The target was ClpS, the ATP-dependent Clp protease adapter protein from Gammaproteobacteria: MRHANADQNASTSIVGTVGVPTGSAASDDDAEGSIVVKERPADPEVKPPPMFKVVLLNDDYTPQGFVVHVLMKFFYMDFDKAERLMLMVHTTGSAVIAIYPRDIAETKSEQVNHYAQENNYPLKSAVEQTDED

The starting binder was an antibody Fv: VH: EVQLVESGAEVKKPGSSVKVSCKASGYTFSNYVMHWVRQAPGQGLEWMGGIWLKFDMLYYAQKFQGRVTITADESTSTAYMELSSLRSEDTAVYYCAREELGKFGAMAVWGQGTTVTVSS VL: QSALTQPASVSGSLGQSVTISCTGTSSDVGDLYLVSWYQQHPGKAPNLMIYENKRPSGVSNRFSGSKSGNTASLTISGLQAEDEADYYCSSYVLKLGWVFGGGTKLTVL

Structure prediction before any mutation:
Amino acid sequence: MRHANADQNASTSIVGTVGVPTGSAASDDDAEGSIVVKERPADPEVKPPPMFKVVLLNDDYTPQGFVVHVLMKFFYMDFDKAERLMLMVHTTGSAVIAIYPRDIAETKSEQVNHYAQENNYPLKSAVEQTDED
Amino acid sequence: EVQLVESGAEVKKPGSSVKVSCKASGYTFSNYVMHWVRQAPGQGLEWMGGIWLKFDMLYYAQKFQGRVTITADESTSTAYMELSSLRSEDTAVYYCAREELGKFGAMAVWGQGTTVTVSS
Amino acid sequence: QSALTQPASVSGSLGQSVTISCTGTSSDVGDLYLVSWYQQHPGKAPNLMIYENKRPSGVSNRFSGSKSGNTASLTISGLQAEDEADYYCSSYVLKLGWVFGGGTKLTVL
């Protein structure tokens, strides 16, 4: 059994692609039976909330198995996903773990950093605003 | 000095089980992953699994899932590997090996090996 | 049937260099991750020589490791008689865990 630890905690993930059947009307399809394409809604007062990425940083001292453990514990990843992200952090120097609204991203990053500190590992995460506003 | 001392050689019949022990000294046992690796006569090395007590993590190679049980006892600094439903192809030297901290899967310290012979 | 392929044997003369290769055997292996090299003398446990491109404390600088794509290499320079041994690579393979190559017997001439 490769997954010895699981800590269930809700996480907010960015889900949603145009053109992929999602099974819900989560877009701006305002409940009308016919699709009406609006060419106009260039309302400058409507701004999407900024989103923030949680980025995990590589170092030479934190065990890679601890990184897998952290990803499973705080981001509820299965072992296969955590493993791939750990390898990406190791090989490229950093990886985006998740994207959240600011307050959630900051909370998740603080949880990771505090947990690593409690275990005397230098592992760090950072919060960065996404490229798209 | 870090040392890993394994239990003595065993002769087993097919269908039985074997439990190999690995006593560690010279370090804080729970802080390091202990791996199990076997080597059949004239063959290469084969990873079986491992345990990391500090974080309650267990690793099993898919080939051995369901037949291998890896445990450890922190109070005696001893790791155990039990292989069940033995067959003649399980005849091998069984090693415990400690992972180097921060070097996932780099097995820096090895036990002397335990020879298990499964004869029909 | 290892997912990693090594030549069965290599040879070299005293003082020369040899290189031992380790290659992923299928597209499912992909790039090699966390490659290590082990030396094993007859009747002895393996000894870690290289982790990725680094040497553990106490390992001679005659040993070096490199990797490109799905192939890793161990180079031993200045061959000495005690270098005659079996050499194994290992790599982490998704869904399989740690996988060892089949081993290479090095003969020093």

Binder residues carry H: for the heavy chain or L: for the light chain, and target residues have no prefix. Numbering is sequential along each chain. Every structure here, and every gain, loss or tie in binding, was a computational estimate rather than a measurement.

The site was largely helical. On one side, CDR-H2 set H:W52, H:F55 and H:M57 against a patch formed by P63, G65, F66, H69 and N119. On the other, the light chain covered E83, R84, L87, H90 and T91. CDR-H3 reached P63, Q64, G65 and M86. Each mutant was built on and compared with the baseline, the best design up to that point.

The first mutant combined H:F55N in CDR-H2 with L:L94S in CDR-L3. H:F55 had rested against F66, H69 and N119, and L:L94 against E83 and R84. Under this mutant, interaction with the target was predicted to be strongly disfavoured. No reliable binding arrangement emerged. Both replacements traded a hydrophobic side chain for a smaller polar one, which probably cost packing, but their shares could not be separated. The baseline stayed.

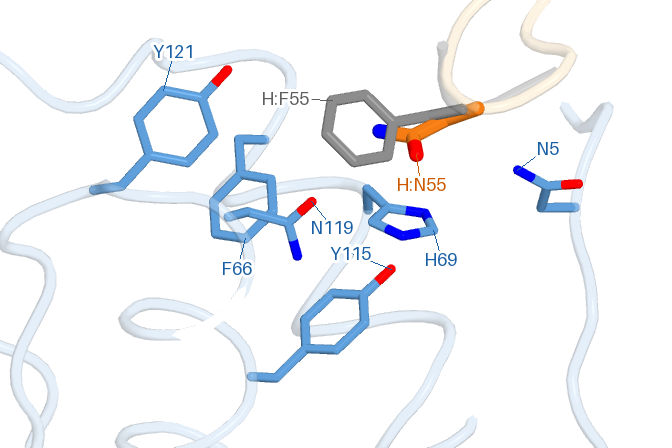
H:F55N laid onto the earlier design's pose, with the old side chain in gray, the new one in orange and target residues, including F66, H69 and N119, in blue. These views use one predicted model apiece and draw its polar contacts as dashes; some don't hold up in repeat predictions, and the text doesn't count them.

H:F55H changed only the phenylalanine that met F66, H69 and N119. Following this replacement, predicted binding to the target was greatly reduced. The antibody could not be placed with confidence, and the mutant was dropped. Histidine kept a flat ring but was smaller and more polar, suggesting that this patch needed a hydrophobic partner as well as a suitable shape.

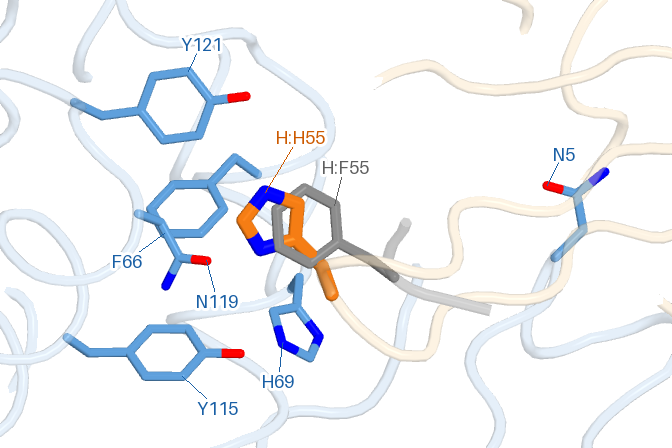
H:F55H with target residues F66, H69, Y115 and N119.

H:L101N replaced a CDR-H3 leucine that had leaned on P63. Against the target, it made for a better predicted binder and became the baseline. The asparagine held no persistent target contact in this model, so the contacts did not explain the gain. A polar side chain may have suited a partly exposed loop position better than leucine.

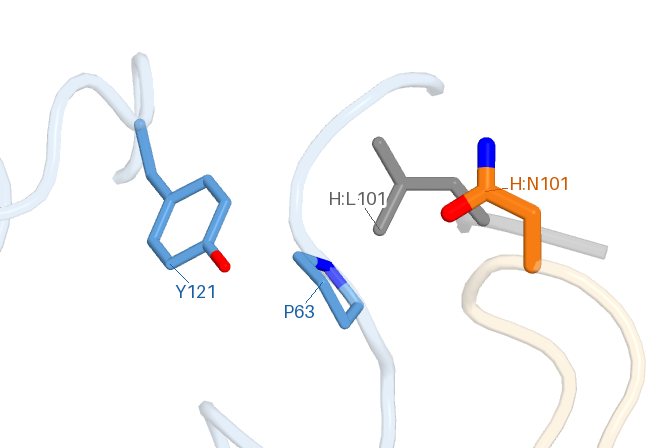
H:L101N with target residues P63 and Y121.

Next came H:W52N with H:F55N, both in CDR-H2. The tryptophan had covered G65 and F66, and the phenylalanine F66, H69 and N119. The pair was predicted to hurt binding severely and was not kept. It gave no dependable pose. Removing both rings probably stripped the hydrophobic cover from F66, although H:W52 was never changed alone and its own contribution remained unknown.

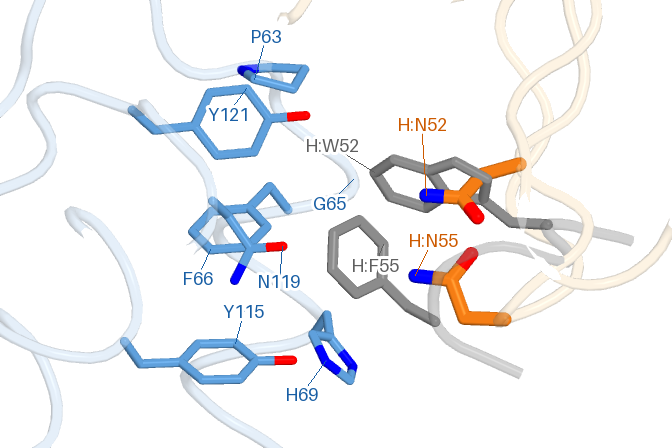
H:W52N and H:F55N with target residues G65, F66, H69 and N119.

H:G105S added a small side chain at a CDR-H3 position with no lasting target contact. Under this mutant, interaction was predicted to be favoured, and it joined H:L101N in the baseline. The serine did not engage the target either, but the pose moved. H:K103 gained hydrogen bonds to N58 and the backbone of D59 and settled against D60, while H:F104 lost its backbone hydrogen bond to Q64 and L:E52 its packing against H90. Serine, being less flexible than glycine, may have biased the loop toward a shape that brought the lysine to this acidic stretch.

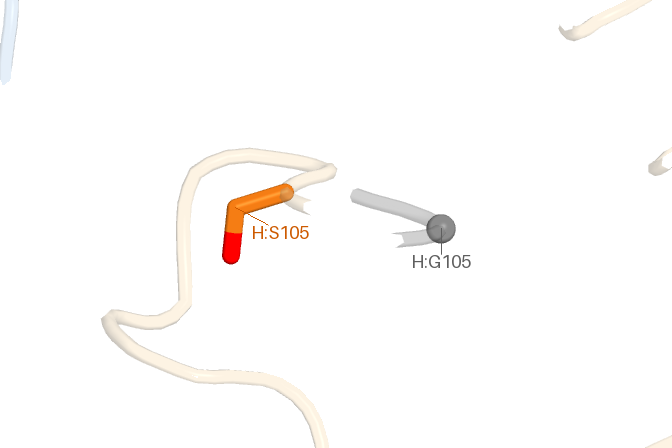
H:G105S, with the old binder laid onto the new pose and no target residue near enough to draw.

L:G97N replaced a CDR-L3 glycine that also had no regular partner on the target. Following this replacement, modelled binding was reduced, and the glycine stayed. The asparagine only grazed F79 and E83, the antibody shifted, and H:K103 let go of N58, D59 and D60. This loop may have needed the small size or backbone freedom of glycine.

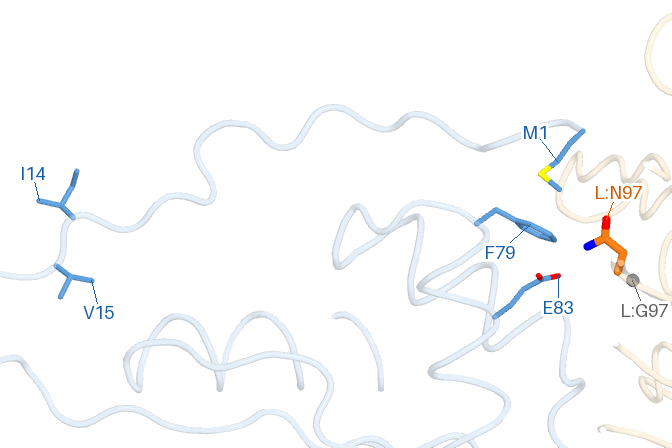
L:G97N with target residues including F79 and E83.

H:D56G and H:Y59N were made together in CDR-H2. The aspartate had no stable target contact, whereas the tyrosine lay against F79. Against the target, the pair made for an essentially unchanged binder in the prediction, so the baseline stood. In an altered pose, H:N59 met target residue H3, near the N-terminus, instead of F79. Either the F79 contact was worth little or the other changes made up for it.

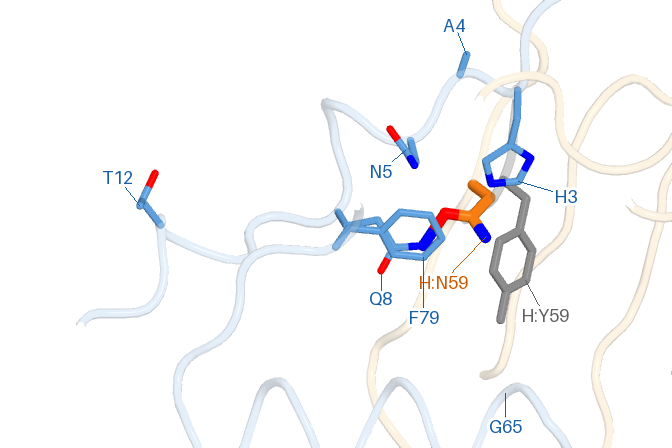
H:Y59N with target residues including H3, A4, N5 and F79.

Attention now turns to L:L34V in CDR-L1 with L:Y92I in CDR-L3. L:L34 had touched H90, and L:Y92 had both packed against E83 and hydrogen-bonded to it. Together they hurt predicted binding badly and were discarded. The valine met L87 instead of H90, and the isoleucine stayed against E83 without the hydrogen bond. As the pose changed, H:K103 left N58, D59 and D60, the backbones of H:G102 and H:F104 bonded to Q64, and H:F104 contacted G65. Shorter, beta-branched side chains probably fitted this helix poorly, but neither replacement could be blamed alone.

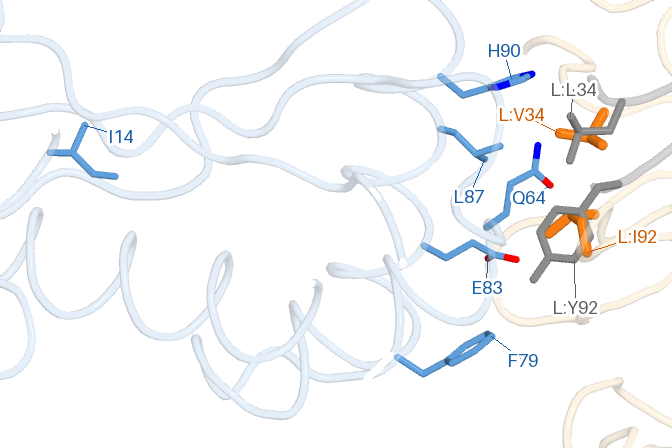
L:L34V and L:Y92I with target residues F79, E83, L87 and H90.

H:D56G was then tried alone, removing the CDR-H2 aspartate that lacked a consistent target partner. Under this mutant, computed interaction was about the same, and the baseline was retained. The glycine formed no lasting contact, though the pose moved and H:K103 again lost N58, D59 and D60. That loss carried no evident cost here, so it was unlikely to be the whole explanation for the poorer light-chain mutants.

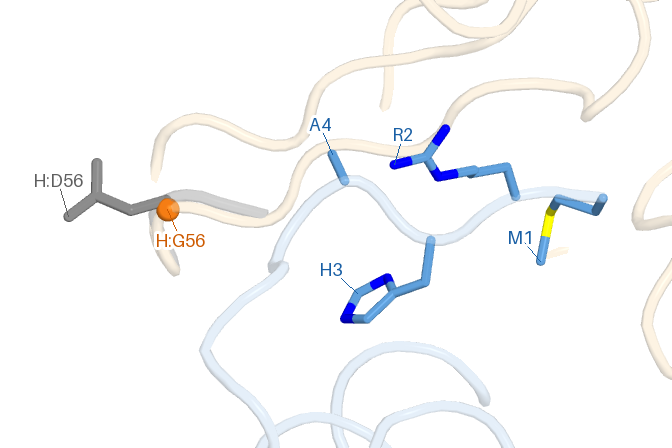
H:D56G with target residues M1, R2, H3 and A4.

H:L53S in CDR-H2 was paired with L:L34F in CDR-L1. H:L53 had no sustained target contact, and L:L34 sat against H90. Following these replacements, predicted binding was enhanced, and both entered the baseline. The phenylalanine spanned Q64, M86, L87 and H90, while the serine found no steady partner. The pose adjusted, and H:K103 stopped packing against Q64. A broad ring filling space along the helix was the likeliest reason for the gain, although no mutant separated it from H:L53S.

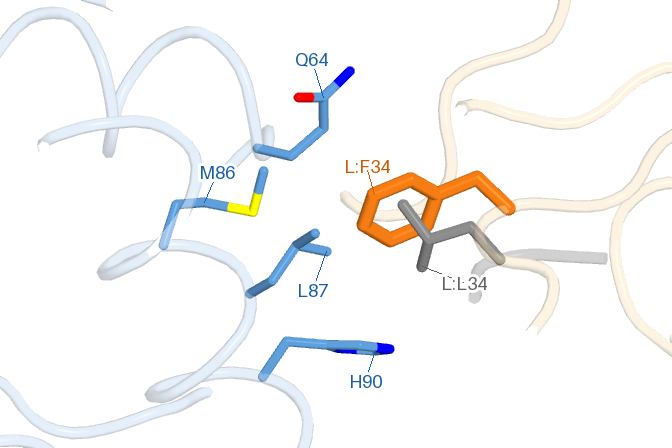
L:L34F with target residues Q64, M86, L87 and H90.

L:G30K put a long, positively charged side chain in CDR-L1, where glycine had made no persistent contact. Against the target, it made for a binder predicted to be much the same and was not carried forward. The pose shifted, but the lysine did not settle on the target and probably faced solvent.

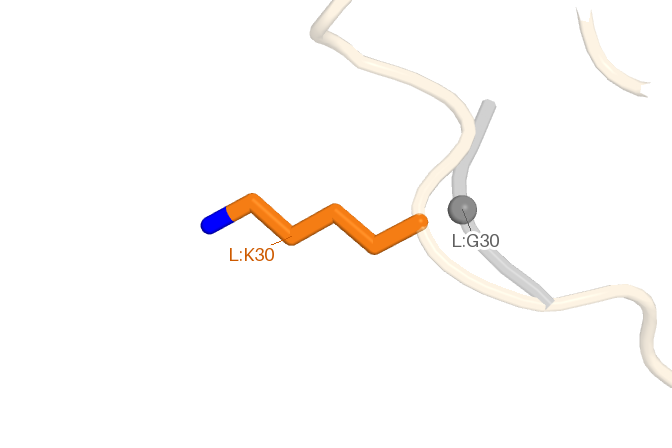
L:G30K, with no target residue close enough to show.

H:D56G came up again on the newer baseline, where the aspartate still had no firm contact. It did not appreciably change predicted binding and was left out. Glycine gained no contact, suggesting once more that the acidic side chain contributed little.

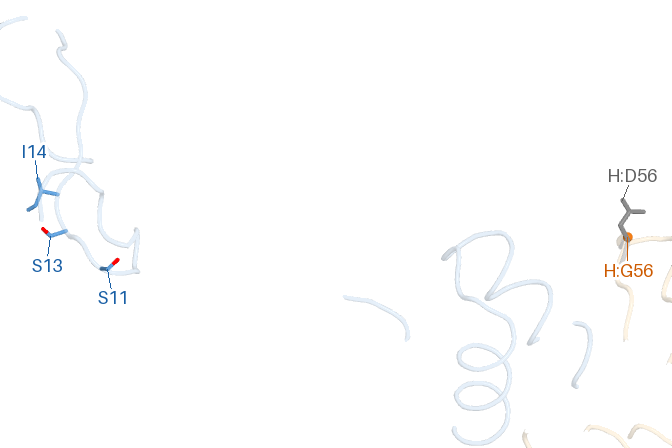
H:D56G with target residues S11, S13 and I14.

H:D56L gave the same unengaged position a hydrophobic side chain. Under this mutant, interaction was expected to be largely unaffected, and the baseline held. Leucine found no stable partner either. With aspartate, glycine and leucine faring alike, the position appeared to lie outside the working interface.

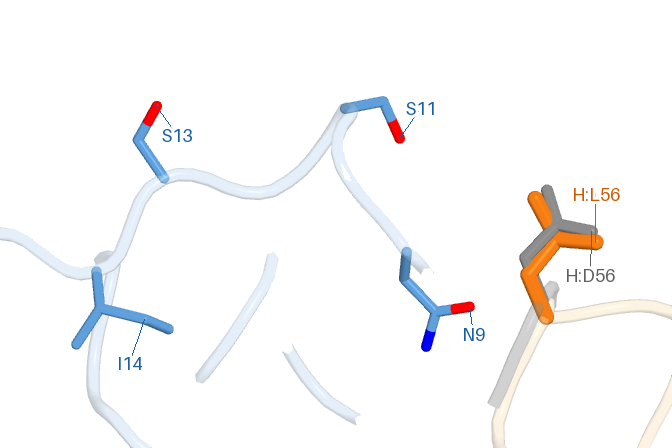
H:D56L with target residues N9, S11, S13 and I14.

H:G102F replaced a CDR-H3 glycine that had brushed Y61 and P63. Following this replacement, computed binding was practically unaltered, so the glycine remained. The phenylalanine made only glancing contact with Y61, P63 and Q64, and in the shifted pose H:K103 lost a hydrogen bond to H90. The ring apparently found no pocket in which to bury its extra surface.

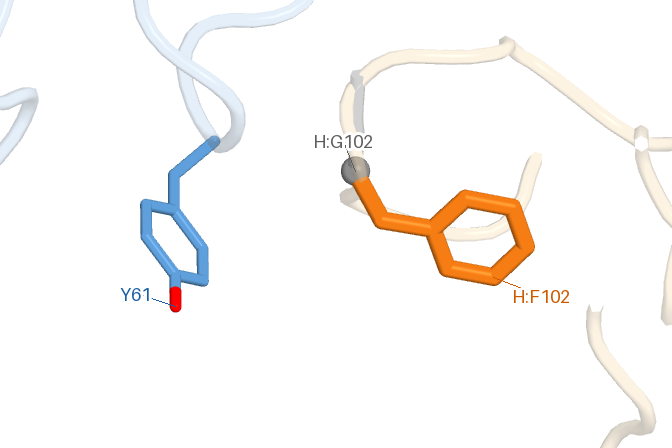
H:G102F with target residue Y61.

H:L58Y changed a CDR-H2 leucine in light contact with A4, N5 and A6. Against the target, it made for a roughly equal predicted binder and was not adopted. The tyrosine skimmed target residues R2, H3, A4 and N5. This N-terminal stretch was probably too mobile to reward a larger side chain.

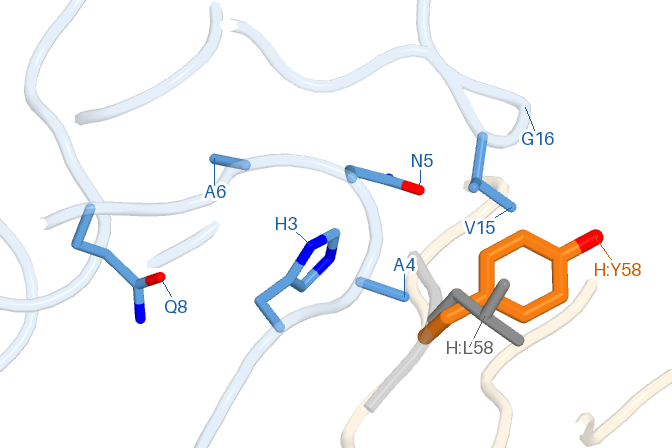
H:L58Y with target residues including H3, A4, N5 and A6.

Next was H:F55Q, at the CDR-H2 ring that lay against F66, H69 and N119. It was predicted to hurt binding greatly, and the phenylalanine was kept. No trustworthy bound structure resulted. Glutamine offered reach, but its flexible, polar side chain presumably could not stand in for a flat hydrophobic face.

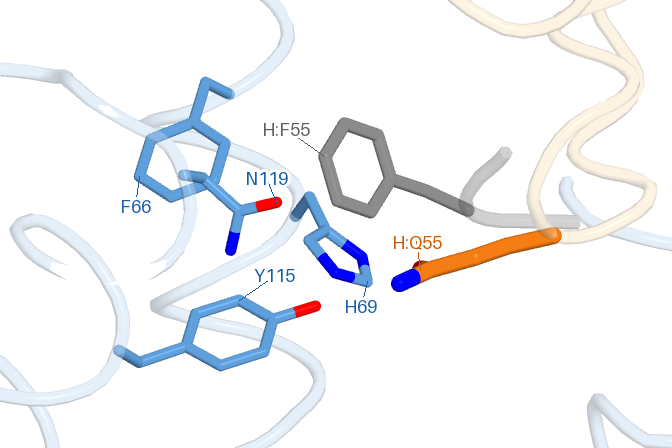
H:F55Q laid onto the earlier design's pose, with target residues F66, H69, Y115 and N119.

H:F55L was combined with L:Y92W. H:F55 had contacted F66, H69 and N119, and L:Y92 had held E83 through packing and a hydrogen bond. Under this mutant, interaction was predicted to be disfavoured, and the baseline stood. Leucine kept F66 and H69 but lost N119, while tryptophan preserved the interactions with E83 and added F79. The pose moved, and H:K103 lost its hold on H90. Unlike the polar replacements at H:F55, leucine still gave a defined complex, consistent with a need for hydrophobic packing there. The decline could have come from either replacement.

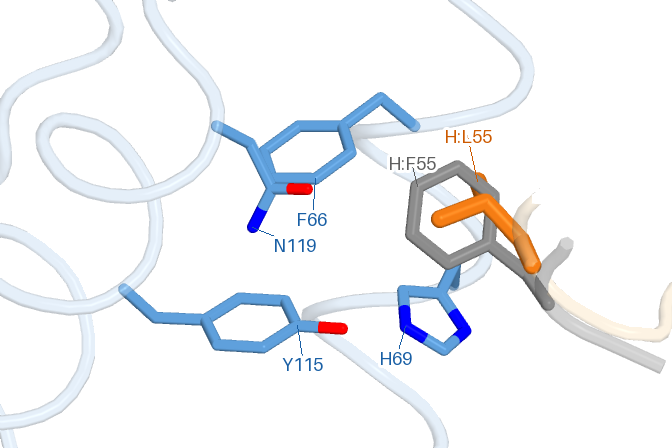
H:F55L with target residues F66, H69, Y115 and N119.

The best design overall carried H:L53S, H:L101N, H:G105S and L:L34F: VH: EVQLVESGAEVKKPGSSVKVSCKASGYTFSNYVMHWVRQAPGQGLEWMGGIWSKFDMLYYAQKFQGRVTITADESTSTAYMELSSLRSEDTAVYYCAREENGKFSAMAVWGQGTTVTVSS VL: QSALTQPASVSGSLGQSVTISCTGTSSDVGDLYFVSWYQQHPGKAPNLMIYENKRPSGVSNRFSGSKSGNTASLTISGLQAEDEADYYCSSYVLKLGWVFGGGTKLTVL

It was predicted to bind far better than the start, with moderate confidence in the modelled interface. In that model, H:N101 hydrogen-bonded to Y121 and H:K54 to N119. H:K103 lay along D60, Y61 and H90, with hydrogen bonds to N58, H90 and the backbones of D59 and Y61.

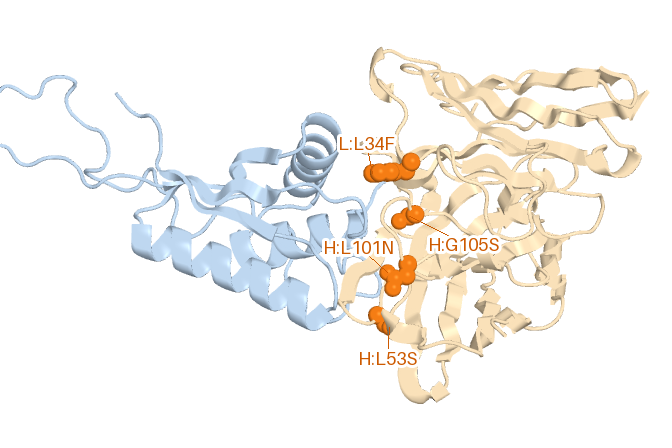
The whole final complex, with the target in pale blue, the binder in pale orange and the side chains that differ from the start as orange spheres.

Taken together, the predictions most clearly favoured phenylalanine at H:55, against F66, H69 and N119 and flanked by H:W52 and H:M57. Along the helix from E83 to T91, they favoured designs with a broad aromatic ring at L:34 and a hydrogen-bonding tyrosine at L:92, supported by L:Y33 and L:L94, although the evidence there came from paired replacements. In CDR-H3 they preferred small polar residues, asparagine at H:101 and serine at H:105, around a lysine able to reach the target's acidic loop. The replacements tried at H:56, H:58, H:59, H:102 and L:30 offered little. The predictions argued against polar residues at H:55, asparagine at L:97, and shortening L:34 and L:92 together to beta-branched side chains.